User: The site on the pilus assembly protein PilZ mixes aromatic and aliphatic side chains with polar groups and exposed backbone. How can a nanobody cover the greasy parts while satisfying the polar ones?

Target: MAISVKPGILPYHISDRATLYRSYMPYLKYGGLFVEIDKPYQLGDEIFLLLTLIDEPEKIPIAGEIVWVTPVNAQNNHKAGIGIHFTDNNEFMVTLREKIARYIQEIDASSLTQTM

Starting nanobody: QVQLQESGGGLVQPGGSLRLSCAASGLTDSTPAMGWFRQAPGKEREFVAMILRSVGSTDYADSVKGRFTISRDNGKNTVYLQMDSLKPEDTAVYYCAAGGPPGYSGFDEDHVDSWGQGTQVTVSS

This is the structural model for those sequences.
């Protein structure tokens, strides 16, 4: 995977487990994340996500590719944002997916129902 | 406007197979997912399967996992639901759906932008 000459670094903070649950896409190969953002991205753009995950002390660098875009004013009041497909499967990314899975397993089922 | 046309429903014996098709027109890049829901008599409509149009990743309801397979054609505008090992409890009207964005649980009915008319699947006991 190559990073562009002017890499787009996107800092993003997921502040709680409910937001992580709504954003994480385990069915993508290597995982994926929906990021709520109103910036002009295109399908296939490479992106470098700098993720602050809940209260983890270290930011998590994630290489990804944009696989969908929900524009502002999308039908049915969908949140504007981008779907990011993680493109690396190194040891850090494996550990990240395991950590995400643990956060999600600890979520109160009633809280998930309320936030959906 | 997105329009969805289902076909392939019918009557089948338990253990049999059917293949549903959904032809779509008017899809855009902002419609990342297509999928299937079903509604049995007297029950609420429930998620069955989804496929992401751009990357082909799939997700399934637990009740159909291992028996149903969703796929798409090369144009990404037609999706199929191959239903094997059918059971009487699979009897329902099957609806094609298009929309997004999907989340952790896959394709959420509240995020469906367009529905097909439905096609009846009946599995005789």
């Amino acid at each position: 995977m190559a990073i562009s000459v002017k890499p787009g670094i996107l800092p993003y903070h997921i502040s709680d487990r409910a937001t992580l649950y709504r954003s994480y896409m385990p069915y993508l190969k290597y995982g994926g994340l929906f990021v709520e953002i109103d910036k002009p991205y295109q399908l296939g753009d490479e992106i470098f996500l700098l993720l602050t995950l809940i209260d983890e002390p270290e930011k998590i660098p994630i290489a990804g590719e944009i696989v969908w875009v929900t524009p502002v004013n999308a039908q049915n009041n969908h949140k504007a944002g981008i779907g990011i497909h993680f493109t690396d499967n190194n040891e850090f990314m494996v550990t990240l997916r395991e950590k995400i899975a643990r956060y999600i397993q600890e979520i109160d089922a009633s809280s998930l129902t309320q936030t959906m | 406007q997105v329009q969805l046309q289902e076909s392939g429903g019918g009557l089948v014996q338990p253990g049999g197979s059917l293949r549903l098709s959904c032809a779509a027109s008017g899809l855009t890049d902002s419609t990342p997912a297509m999928g299937w829901f079903r509604q049995a008599p007297g029950k609420e409509r429930e998620f069955v399967a989804m496929i992401l149009r751009s990357v082909g990743s799939t997700d399934y309801a637990d009740s159909v996992k291992g028996r149903f397979t969703i796929s798409r054609d090369n144009g990404k505008n037609t999706v199929y639901l191959q239903m094997d090992s059918l059971k009487p409890e699979d009897t329902a009207v099957y609806y094609c759906a298009a929309g997004g964005p999907p989340g952790y649980s896959g394709f959420d009915e509240d995020h469906v932008d367009s529905w097909g008319q439905g096609t009846q699947v009946t599995v005789s006991s």

Advisor: Its loops must fit both kinds of surface at once. Every structure and outcome here comes from prediction, with no binding measured. Numbering runs sequentially along each chain, not by an antibody scheme.

User: Take the binder edits S57A/D59Y/Y104F. In CDR2, Ser57 and Asp59 graze target Tyr27. In CDR3, Tyr104 lies against target Tyr21, Tyr24, Pro26 and Ile104.

Advisor: The variant scores level with the start, which remains the running best. Tyr59 now rests on target Tyr27, and Phe104 keeps the old contacts, suggesting the hydroxyl is dispensable here.

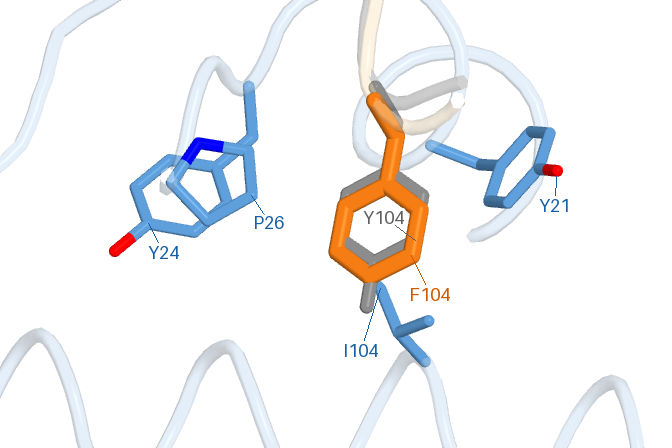
Y104F beside target Tyr21, Tyr24, Pro26 and Ile104, with the old side chain gray, the new orange and the target blue. In every panel, a dashed line is a polar contact in that particular model; the text counts only contacts that most of the models share.

User: What about Y104F/H111Y? CDR3's His111 leans on target His78.

Advisor: Again there is no real change. Phe104 holds its place, while Tyr111 only brushes target His78.

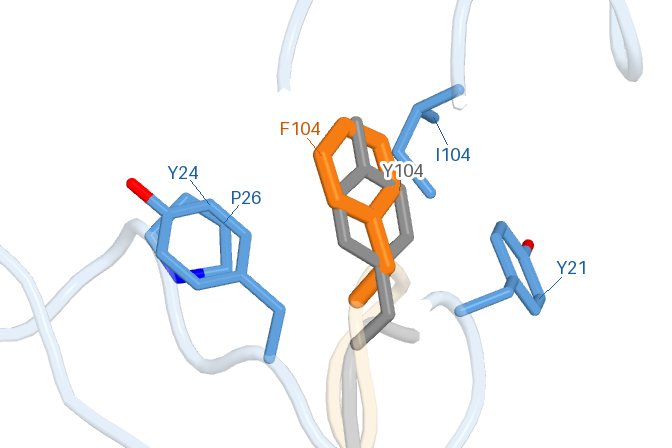
Y104F with target Tyr21, Tyr24, Pro26 and Ile104.

User: And L52I/S57R? CDR2's Leu52 meets target Tyr27, Leu28 and Trp68, and Ser57 skims target Tyr27, Leu28 and Lys29.

Advisor: It scores below the start, with no reliable pose. Arginine near target Lys29 might be repelled, but neither edit is isolated.

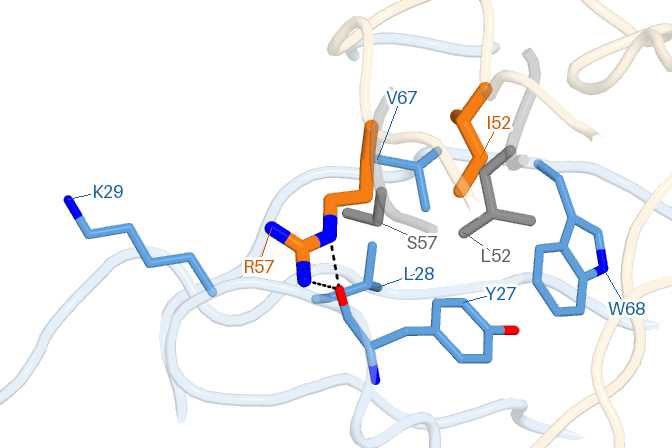
L52I/S57R near target Tyr27, Leu28, Lys29, Val67 and Trp68.

User: D59Y/H111R changes the aspartate near target Tyr27 and the histidine on target His78.

Advisor: This scores far above the start and becomes the running best. Tyr59 lies on target Tyr27, while Arg111 contacts target Arg22 and hydrogen-bonds to its backbone. Ring packing and the arginine's reach may both help, though D59Y brought no net gain in its earlier company.

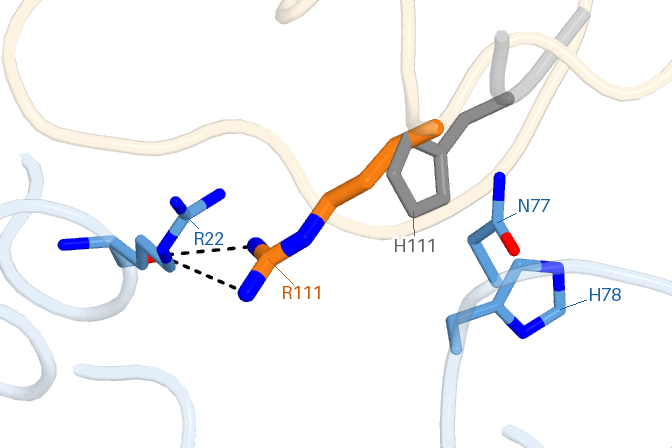
H111R with target Arg22, Asn77 and His78.

User: Y59L/D113A alters that tyrosine on target Tyr27, plus CDR3's Asp113, which hydrogen-bonds to target Asn76 and His78.

Advisor: The variant scores far below the running best, and its placement is uncertain. Losing the ring, the carboxylate or both could be responsible.

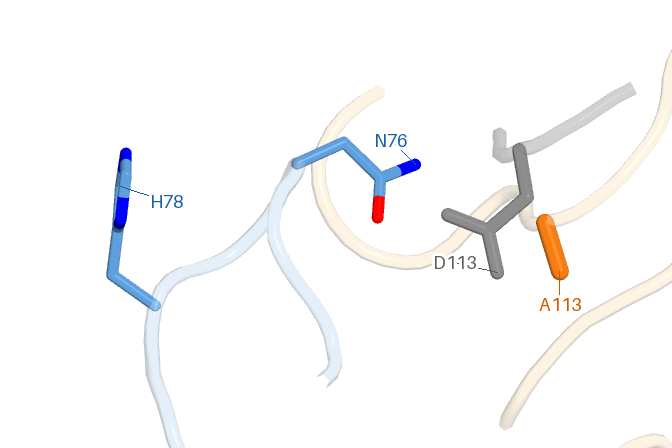
D113A near target Asn76 and His78.

User: How about S57E/Y59D/R111Y? The old residues touch target Leu28, Tyr27 and Arg22, respectively.

Advisor: It also scores far below. Glu57 and Asp59 keep those partners, but Tyr111 moves to target His78. The lost bond to Arg22's backbone and the loss of ring packing at 59 are plausible costs.

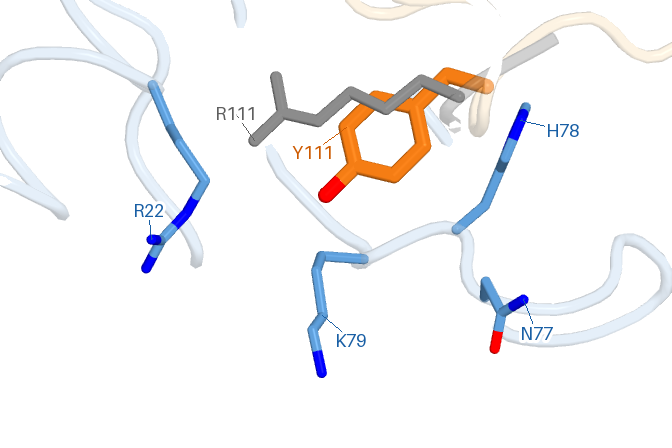
R111Y among target Arg22, Asn77, His78 and Lys79.

User: Consider S57E/P102G. Ser57 touches target Leu28, and CDR3's Pro102 sits against target Met25 and Trp68.

Advisor: The pair scores far below the running best. Gly102's backbone bonds to target Tyr27, but Glu57 makes only glancing contact, and binder Pro101 leaves target Phe34 and His78. Removing a rigid proline may loosen the loop with nothing to compensate.

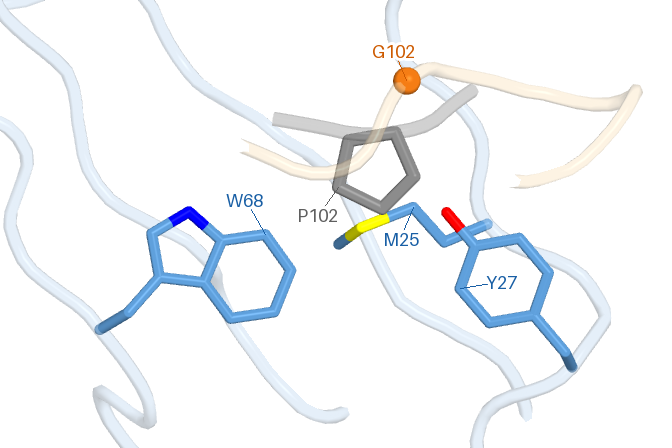
P102G with target Met25, Tyr27 and Trp68.

User: Y59D/Y104F edits the tyrosine on target Tyr27 and the one against target Tyr21 and Tyr24.

Advisor: That scores below the running best. Both replacements keep their partners, so the contacts leave the drop unexplained. Since Y104F appeared harmless earlier, the lost ring at 59 is the likelier cause.

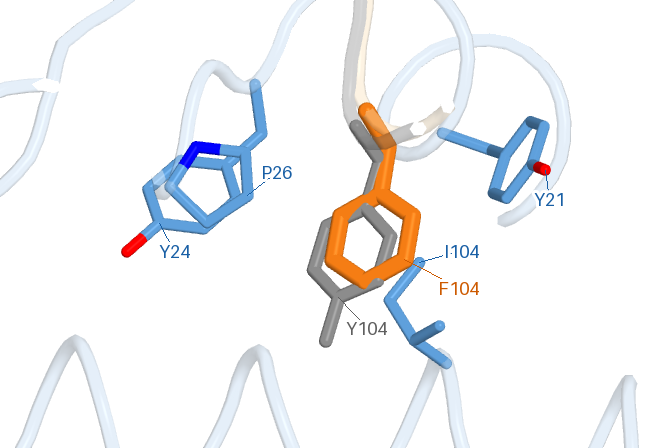
Y104F against target Tyr21, Tyr24, Pro26 and Ile104.

User: And S57E/G100H/P102G? Ser57 meets target Leu28, Pro102 meets target Met25 and Trp68, and CDR3's Gly100 hardly reaches target His78.

Advisor: This variant scores above the running best, and all three edits carry forward. His100 nestles against target Thr70 and His78, and Gly102's backbone bonds to target Tyr27. Glu57 hydrogen-bonds to target His85 and the Lys29 backbone. Only G100H separates this from S57E/P102G, so histidine makes the difference in this setting, perhaps by steadying the loop.

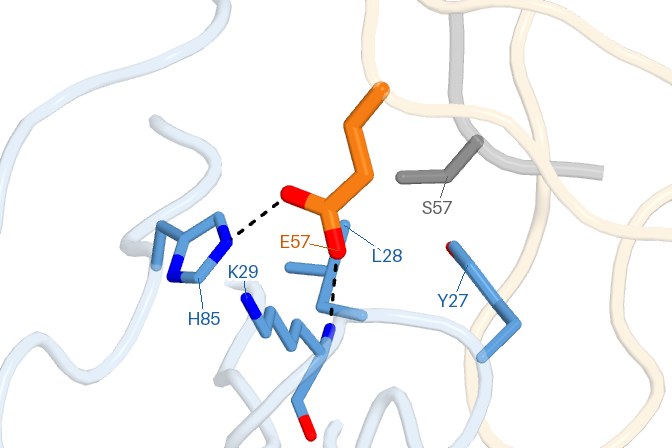
S57E with target Tyr27, Leu28, Lys29 and His85.

User: G102A/G103S/S105Y stays within CDR3. The glycine backbones bond to target Tyr27 and Arg22, and Ser105 touches target Tyr21.

Advisor: It scores far below, without a dependable pose. The turn may need backbone angles that favor glycine, or Tyr105 may be too bulky.

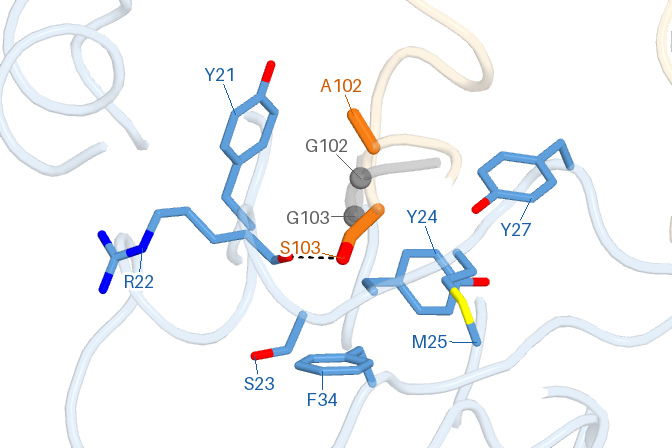
G103S/G102A near target Tyr21 through Met25, Tyr27 and Phe34.

User: What of Y104F/R111Y? Tyr104 retains its partners around target Tyr21, while Arg111 now only grazes target His78.

Advisor: The result scores below the running best. Phe104 preserves its contacts and Tyr111 settles on target His78, but binder Asp113 stops packing there. The contacts offer no clear cause.

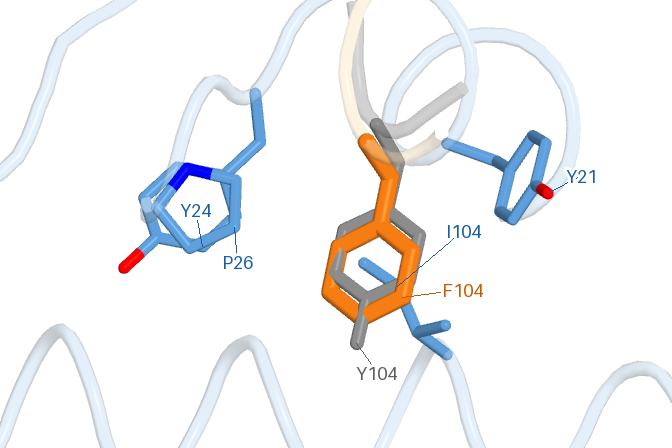
Y104F alongside target Tyr21, Tyr24, Pro26 and Ile104.

User: G102N/G103S/R111Y replaces the glycines bonded to target Tyr27 and Arg22, and the arginine near target His78.

Advisor: This scores far below, and no trustworthy pose emerges. Both variants replacing the glycine pair lose the pose, which suggests the turn has little room for side chains.

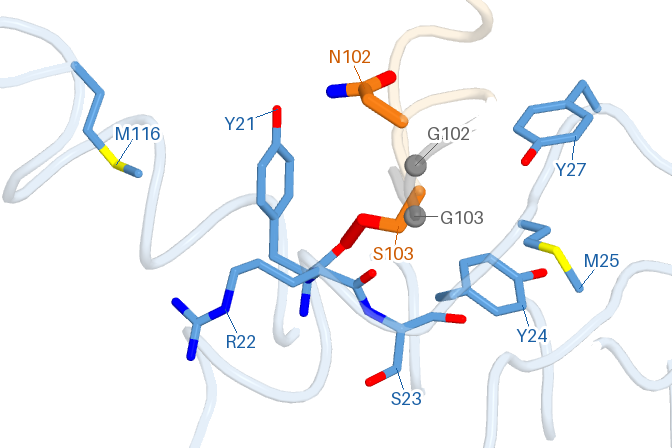
G103S/G102N near target Tyr21 through Met25, Tyr27 and Met116.

User: In H100G/Y104N, the histidine starts against target Thr70 and His78, and the tyrosine against target Tyr21, Tyr24, Pro26 and Ile104.

Advisor: The variant scores far below the running best. Gly100 has no lasting contact, and binder Glu57 loses its bonds to target Lys29 and His85. Asn104 adds hydrogen bonds to the target backbone, but these apparently cannot replace two rings.

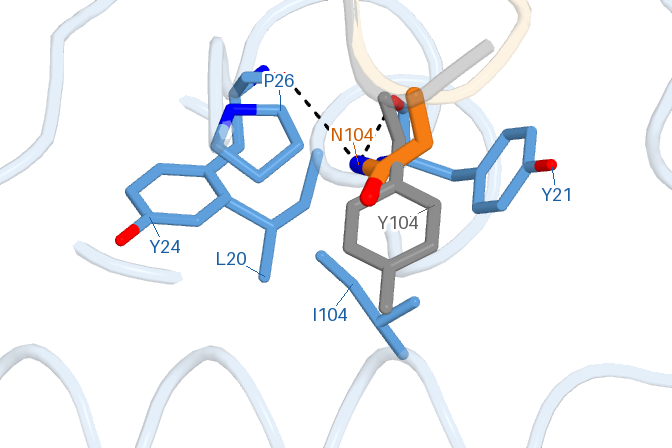
Y104N with target Leu20, Tyr21, Tyr24, Pro26 and Ile104.

User: And L52I/R111Y? Leu52 touches target Leu28 and Trp68, and Arg111 skims target His78.

Advisor: It scores above the running best and takes its place. Ile52 keeps only target Leu28, Tyr111 packs against target His78, and binder His100 gains hydrogen bonds to target Thr70 and His78. Both edits appeared in lower-scoring variants, so their value probably depends on the surrounding residues.

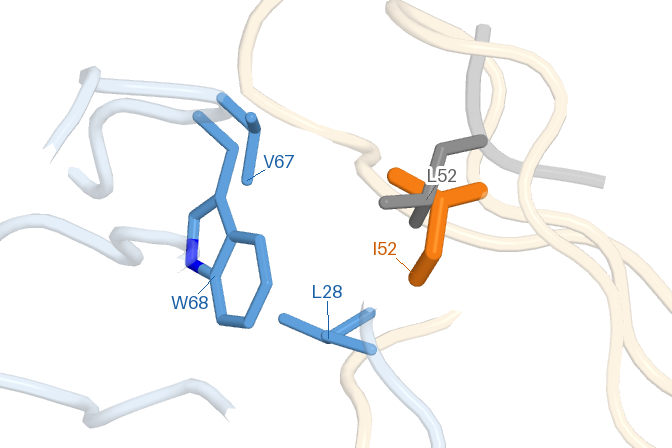
L52I with target Leu28, Val67 and Trp68.

User: What does Y59D/Y104F do in this background, with the tyrosines still on target Tyr27 and the patch around target Tyr21?

Advisor: Once more it scores below the running best. Asp59 still reaches target Tyr27, but Phe104 stops packing against target Tyr24, and binder His100 loses its bond to target Thr70. The smaller side chains may let the interface shift.

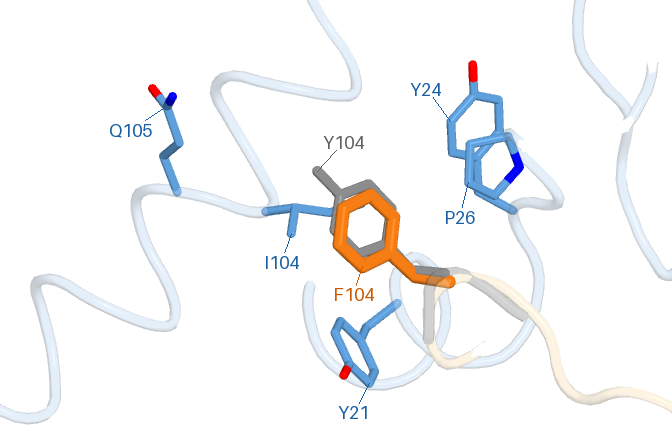
Y104F with target Tyr21, Tyr24, Pro26, Ile104 and Gln105.

User: Take D29R/Y111I/D113I. CDR1's Asp29 brushes target Val69, Tyr111 rests on target His78, and Asp113 bonds to target Gln75 and His78.

Advisor: This scores below the running best. Arg29 reaches target Pro71, but both isoleucines largely disengage. Aliphatic side chains probably suit this polar loop poorly.

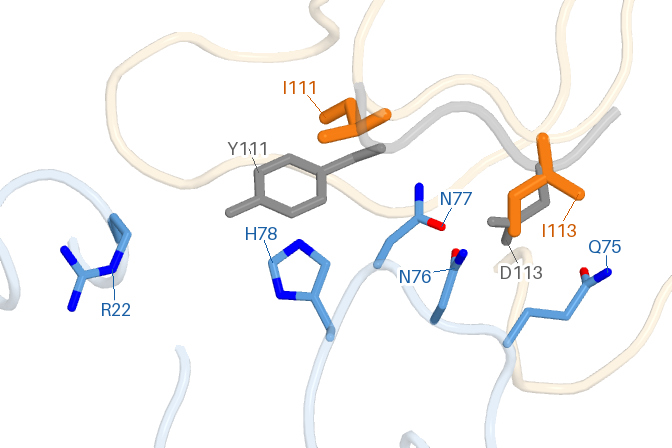
D113I/Y111I near target Arg22, Gln75, Asn76, Asn77 and His78.

User: Which design is best overall, and what does this target want?

Advisor: The best carries L52I/S57E/D59Y/G100H/P102G/H111Y. It scores far above the start, with a confidently predicted interface.

Final nanobody: QVQLQESGGGLVQPGGSLRLSCAASGLTDSTPAMGWFRQAPGKEREFVAMIIRSVGETYYADSVKGRFTISRDNGKNTVYLQMDSLKPEDTAVYYCAAGHPGGYSGFDEDYVDSWGQGTQVTVSS

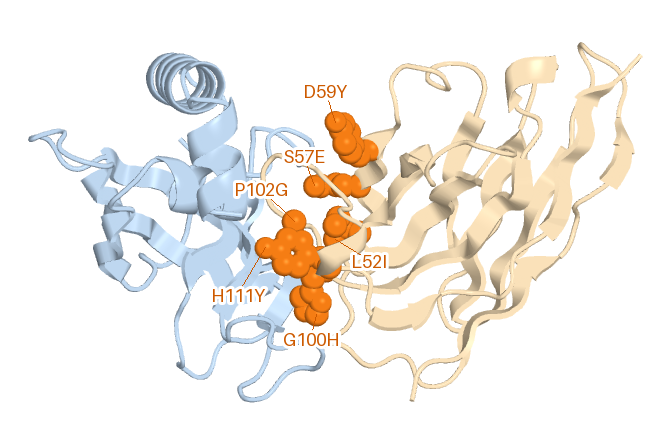
The final complex, with the target pale blue, the binder pale orange and side chains that differ from the start as orange spheres.

In CDR2, the predictions favor an aliphatic residue at 52 against target Leu28 and tyrosine at 59 on target Tyr27. Glutamate at 57 can bond to target Lys29 and His85, though it does so only in variants with binder His100.

In CDR3, they favor that histidine against target Thr70 and His78, followed by Pro101 and a glycine pair. Position 104 suits an aromatic ring, preferably tyrosine, among target Tyr21, Tyr24, Pro26 and Ile104. Target His78 is also met by binder Asp113 and, in the final setting, Tyr111.

They disfavor replacing both glycines, removing the rings at 59, 100 or 104, and putting nonpolar side chains at 113. Because the edits come in groups, most of these preferences remain inferences.